Mutations in a minibinder against an oomycete Helitron helicase-like domain-containing protein

The target was a Helitron helicase-like domain-containing protein from Oomycota.

Target sequence: MERMLDAFKTNITPAQAMKLFTAPKDAKRSWPYHYMYLVAISEATGSSADYLVLNNIVLYASPQLRTVLMAKVDQSRTDYLQHAEELAHFAQSAREQLPAQGDAELP

Starting minibinder sequence: SSELEKLIKELEEAGERGSVREVFKAQRKLMEYAEENDVSDEIVEEILEKANSILFEIKRKQQ

Here is the predicted structure of the unmutated complex.
């Protein structure tokens, strides 16, 4: 059973928000879905956490794509959500080009 | 190592200045160093947690 954050709830604690922003993407979910999930978390905290969305997309969502995504970050941009959305779509395209996203999961 | 400690200090100093851009720059250096030097996953996780905590604290100060 999936839990969806209720967009009109504003009671997420700082500790809860920090944990959600440091969580990896669910391997079964698309990158655009993950982006929208992070936006919902950001909205539920009662104030925009735009750069935390970008940070998750680049560094936490997929260790496998981290280096490629870091290379595409434009550090002069402050439109963090738009930048994160663009990177999520890029990551989705890069995922589809990899032979069977082969989860490098260790037994 | 001394280079890793130096980069962590840069991250902490960027956080003290309250600059998201400087934190991103320092974080990037740390992650590139970690990849190039095969830094353990445990240490990488600690670095990411510290950087995220710093970014979160900058947000709190702006409220």

All structures and effects on binding were predicted computationally rather than measured.

The first design carried L55I, in binder helix 3, and its predicted interface was less stable than that of the starting sequence. The leucine had packed against target Y51 and N55 and formed a backbone hydrogen bond to Y51, whereas the variant could not be placed reliably. Isoleucine branches closer to the backbone and may have fitted this surface less well. L55 was kept.

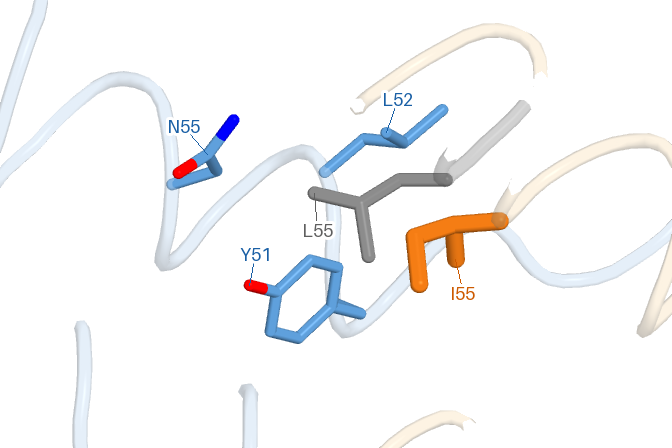
L55I beside target Y51, L52 and N55, with the old side chain in gray, the new one in orange and target residues in blue. Here and below, any dashes link polar atoms that lie close in one sampled model; some don't hold up in repeat predictions, and the text doesn't count them.

The combined mutations R28K, L48M and S53Q were predicted to stabilize the complex greatly. In helix 2, binder K28 packed against target M70 and Q75, which the arginine had only grazed. In helix 3, binder M48 retained the contacts with target L59 and Y60 and also reached R66, while binder Q53 settled against target M18. Binder F56 exchanged target P14 for F21. Longer, flexible side chains at 48 and 53 may have improved the fit, although no mutation could be credited individually. This design became the running best.

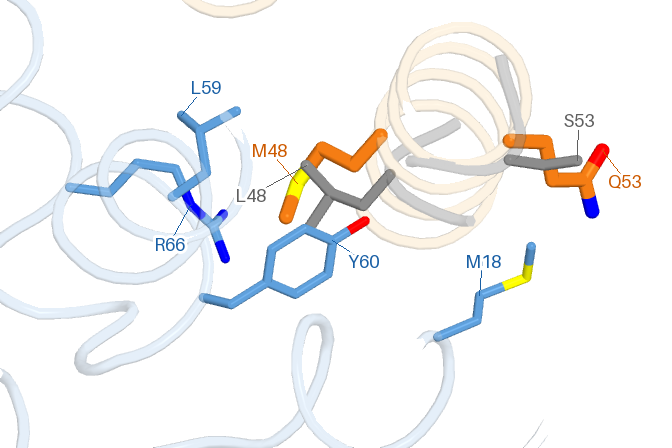
L48M and S53Q with target M18, L59, Y60 and R66.

The K59H variant, set against the running best, was a stronger predicted binder. Near the end of helix 3, the lysine had contacted target S47, A49 and Y51. Histidine preserved these contacts, added packing against target Y51 and L52, and hydrogen bonded to the S48 backbone. Its ring probably suited this junction of loop and helix by offering both a flat face and polar atoms. Binder K28 and Q62 also gained hydrogen bonds, while L55 lost its own. K59H was carried forward.

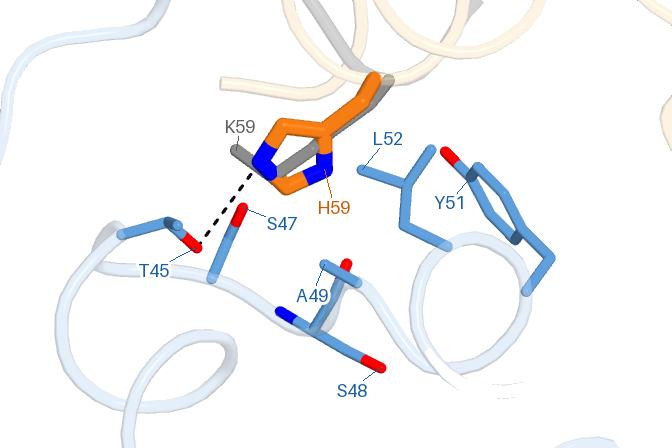
K59H with target S47, S48, A49, Y51 and L52.

Incorporating K28R, F56Y and I58L together was predicted to reduce affinity sharply. Binder K28 had hydrogen bonded to the backbone of target M70 and V73, binder F56 had lain against target A17, M18, F21 and L52, and binder I58 had only brushed target Y51. No dependable binding mode emerged for the variant. A tyrosine hydroxyl may have been poorly accommodated on the nonpolar patch, but the three effects could not be separated, and none of the mutations was kept.

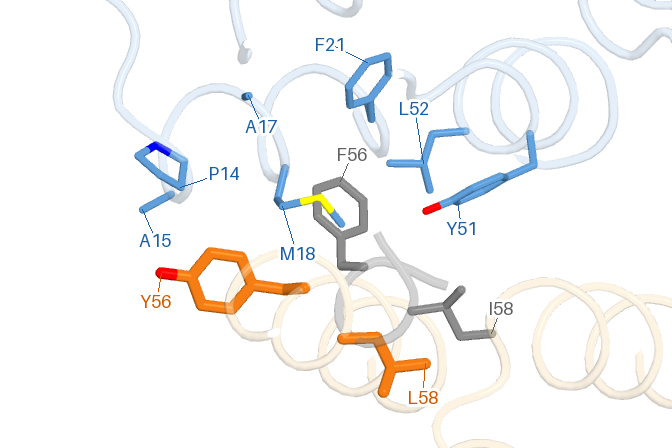
F56Y and I58L with target residues including A17, M18, F21, Y51 and L52.

K28E, when placed in the running best, seemed highly unfavorable to predicted binding. The lysine had packed against target M70 and Q75 besides bonding to the backbone, and with glutamate the binder's position became uncertain. A carboxylate cannot donate hydrogen bonds to backbone carbonyls, which may explain why it fared badly where lysine and the original arginine had been accommodated. K28 was retained.

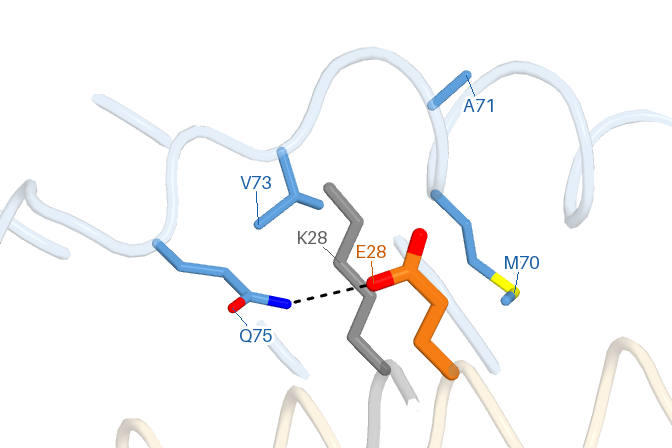
K28E with target M70, A71, V73 and Q75.

After I58Y, the modelled interface was far less stable, and the mutation was discarded. The isoleucine, in helix 3, had made only glancing contact with target Y51, yet the variant had no well-defined placement. The contacts did not explain so large an effect, although a bulky ring might have crowded the edge of the interface.

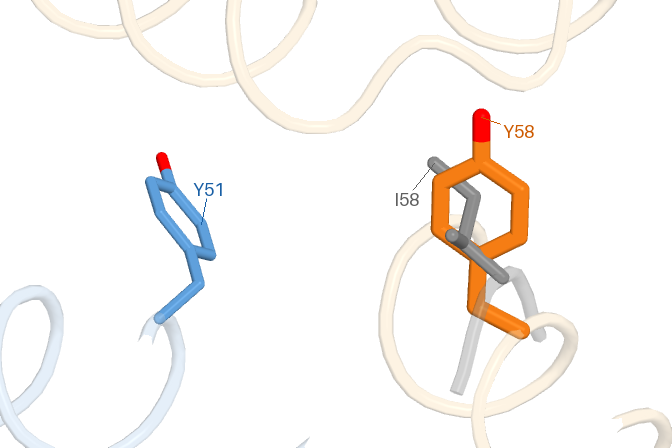
I58Y beside target Y51.

The computed outcome of Q27R was a strongly destabilized complex. In helix 2, arginine preserved the glutamine's hydrogen bond to target N55 and packing against L59, and also reached M70. Binder E45 gained a salt bridge with target R66. However, binder F24, M48 and L55 lost their packing against target N55, R66 and Y51, respectively. The larger, charged residue may therefore have gained contact at the expense of the surrounding fit. Q27 was kept.

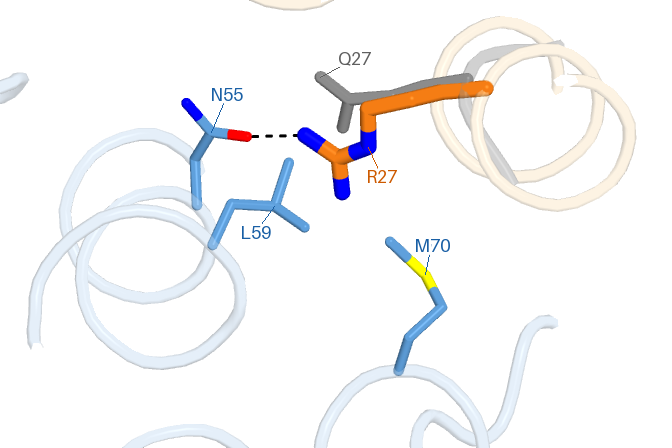
Q27R with target N55, L59 and M70.

Compared with the running best, the R21P variant was predicted to bind more strongly. Both residues lay at the fringe of the interface, near target Q75 and Y80, with proline also skimming T78. The main changes occurred elsewhere: binder F24 shifted from target Y80 to M70 and V73, and binder K28 gained packing against target V73, while binder Q27 and F56 lost target L59 and A17, respectively. Proline is often accommodated at the start of a helix and may have adjusted the seating of helix 2. This design became the running best.

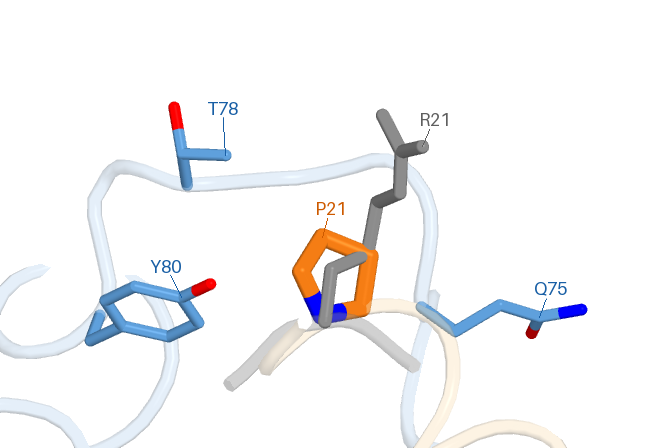
R21P with target Q75, T78 and Y80.

Introducing H59P lowered the expected affinity greatly. The histidine's hydrogen bonds to target S47, S48 and Y51 disappeared, and of its packing only that against Y51 remained. Binder F24 also moved from target M70 and V73 back to Y80. Proline lacks a polar side chain and, this late in helix 3, may also have distorted the backbone. The mutation was dropped.

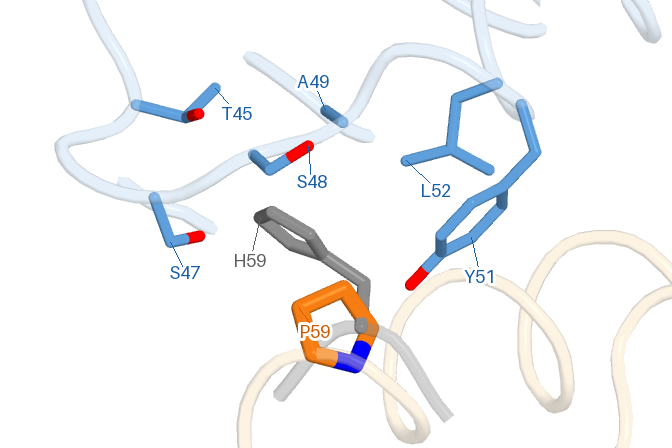
H59P with target S47, S48, A49, Y51 and L52.

Q62H appeared largely inconsequential for predicted binding and was not adopted. The glutamine, at the end of helix 3, had hydrogen bonded to target Y51, whereas histidine found no lasting partner. Binder Q63 also lost its hydrogen bond to target S47. These terminal bonds probably contributed little, as is common when water can readily replace them.

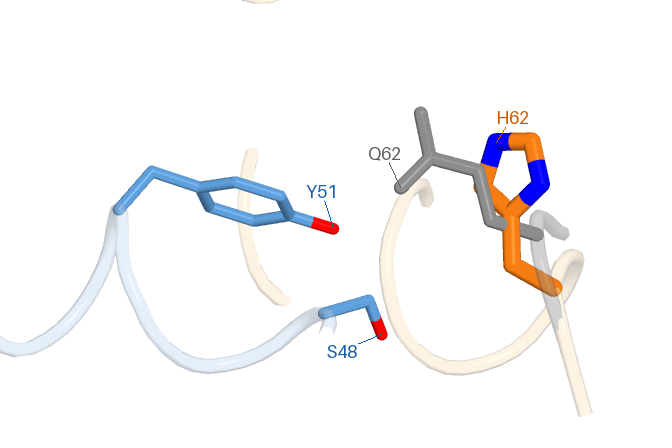
Q62H with target S48 and Y51.

The modelled interface after E35N was about as stable as before. Both side chains, in helix 2, rested against target T67, and binder M31 exchanged target L59 for T67. This contact apparently required neither the charge nor the full length of glutamate. The running best was left as it was.

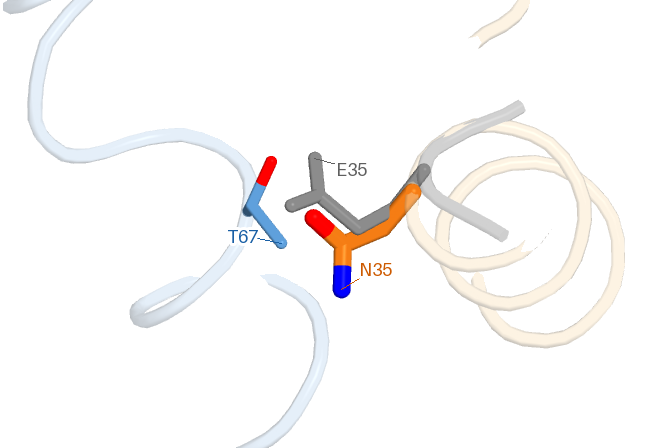
E35N beside target T67.

F56L left the computed stability of the complex essentially unchanged. In the running best, the phenylalanine packed against target P14 and M18, while leucine contacted M18 and L52. Binder Q62 also gained packing against target Y51. An aliphatic side chain thus seemed able to cover this nonpolar patch about as well as an aromatic one. F56 was retained.

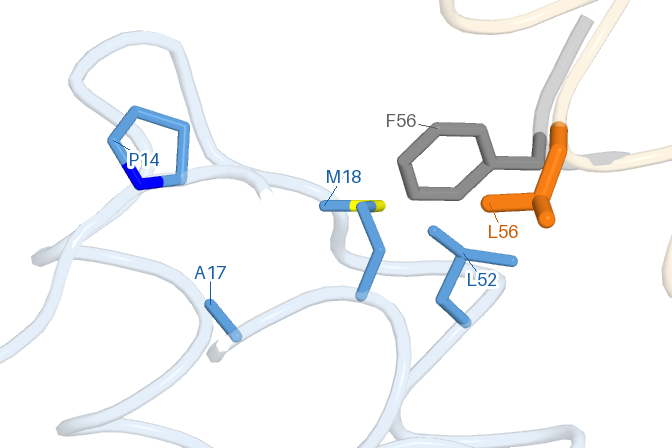
F56L with target P14, A17, M18 and L52.

The M48K variant was a far weaker predicted binder than the running best and was rejected. Lysine maintained the contacts with target L59 and Y60, but where methionine had packed against target R66, it brought a positive charge close to that arginine. Binder F24 and Q27 also slipped away from target M70. Charge repulsion was a likely cause, since uncharged leucine and methionine had both been accommodated here.

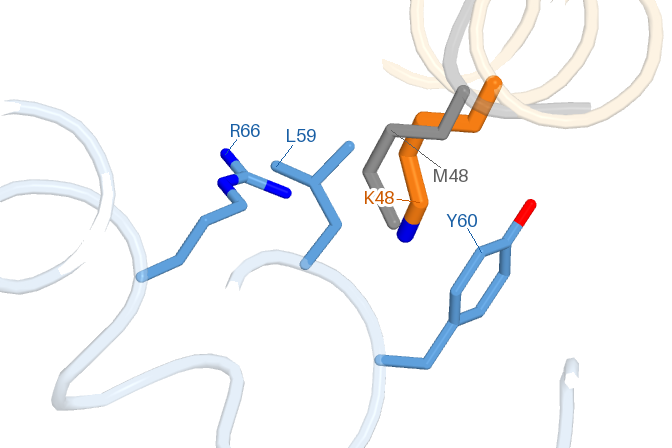
M48K with target L59, Y60 and R66.

Incorporating E49Q made no appreciable difference to predicted affinity. Either residue at this helix 3 position made only marginal contact with target Y60. Binder F56 gained target A17, and the salt bridge between binder E45 and target R66 was lost, suggesting that neither that bridge nor the charge at binder position 49 was essential. The mutation was not carried forward.

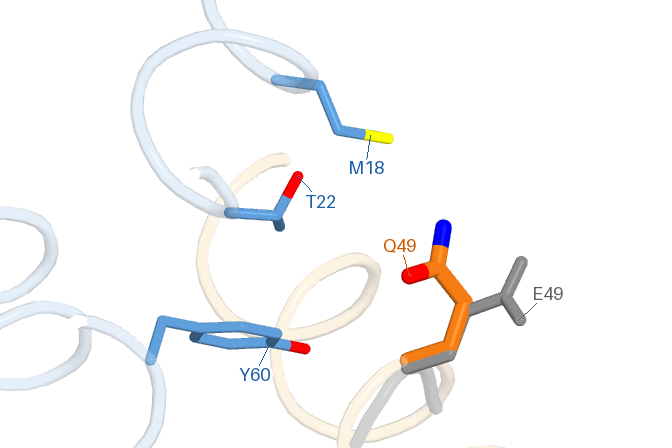
E49Q with target M18, T22 and Y60.

K25R, Q53E and H59I, placed together in the running best, seemed very unfavorable to modelled binding. Binder K25 had packed against target Q75, binder Q53 no longer had a persistent contact, and binder H59 had engaged the target segment from S47 to L52. The variant could not be positioned with confidence. Loss of the histidine's side-chain hydrogen bonds was a plausible cause, consistent with H59P, but the other mutations may have contributed. All three were discarded.

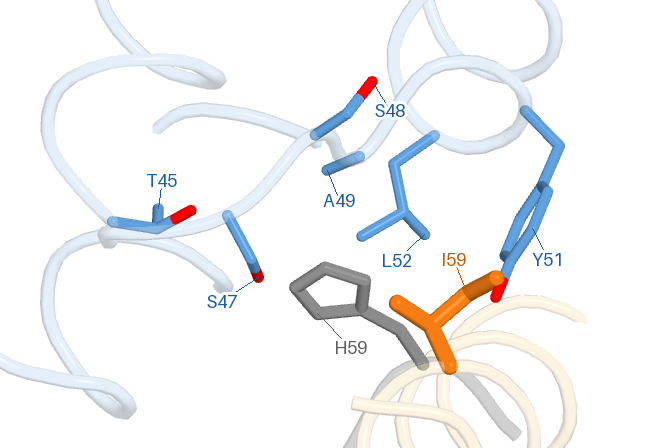
H59I, with the variant laid onto the earlier design's pose, beside target S47, S48, A49, Y51 and L52.

With F56M, the predicted interface was roughly as stable as that of the running best. Methionine held the contact with target M18 but not P14, and binder L55 gained packing against target L52. Phenylalanine, leucine and methionine all reached target M18 and fared similarly, suggesting that nonpolar contact there mattered more than exact shape. F56 again stayed in place.

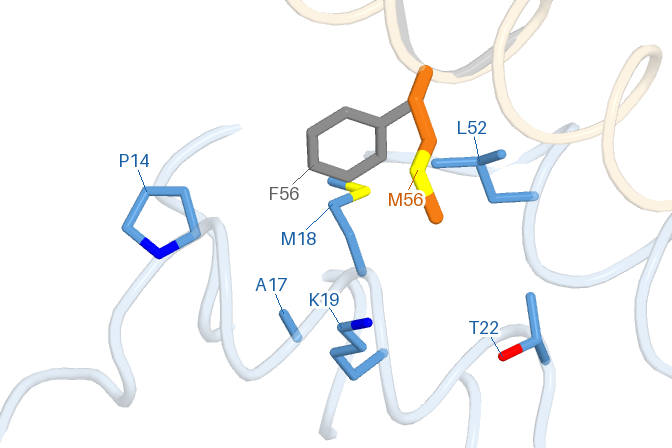
F56M with target residues including P14, A17, M18 and L52.

The predicted outcome of F24E was a severe destabilization of the complex. From helix 2, the phenylalanine had nestled among target Y51, L54, N55, M70 and V73, and the variant yielded no reliable bound arrangement. Glutamate probably both removed this packing and introduced a charge that was costly to bury in a largely nonpolar site. F24 was kept.

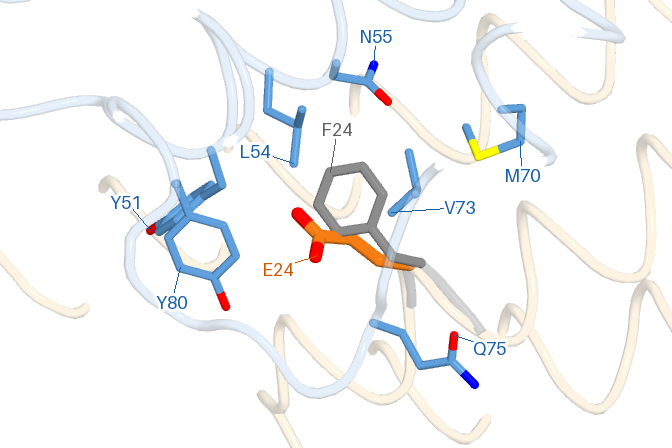
F24E, with the variant laid onto the earlier design's pose, among target residues including Y51, L54, N55, M70 and V73.

The best design overall carried R21P, R28K, L48M, S53Q and K59H. Its interface was modelled with confidence, and it was predicted to bind far better than the starting minibinder.

Final sequence: SSELEKLIKELEEAGERGSVPEVFKAQKKLMEYAEENDVSDEIVEEIMEKANQILFEIHRKQQ

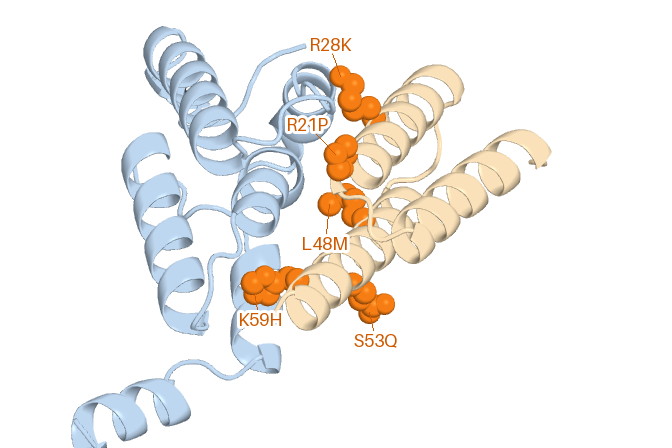
The whole final complex, with the target in pale blue, the binder in pale orange and side chains that differ from the start as orange spheres.

Overall, the predictions favored an interface carried by binder helices 2 and 3. In helix 2, they favored a large nonpolar residue at 24, between target Y51 and M70, glutamine over arginine at 27, facing target N55, and a hydrogen bond donor such as lysine at 28, facing the target backbone around V73. Proline at binder position 21 helped, apparently indirectly. In helix 3, they favored an uncharged, nonpolar residue at 48, beside target Y60 and R66, leucine over isoleucine at 55, a nonpolar residue at 56, against target M18, and histidine at 59, where it could both pack and hydrogen bond. Binder V20, M31 and N52 also packed against the target but were never varied, while positions 35, 49 and 62 tolerated the polar replacements tried. The predictions disfavored negative charge at binder positions 24 and 28, positive charge at 48, tyrosine at 58 and proline at 59.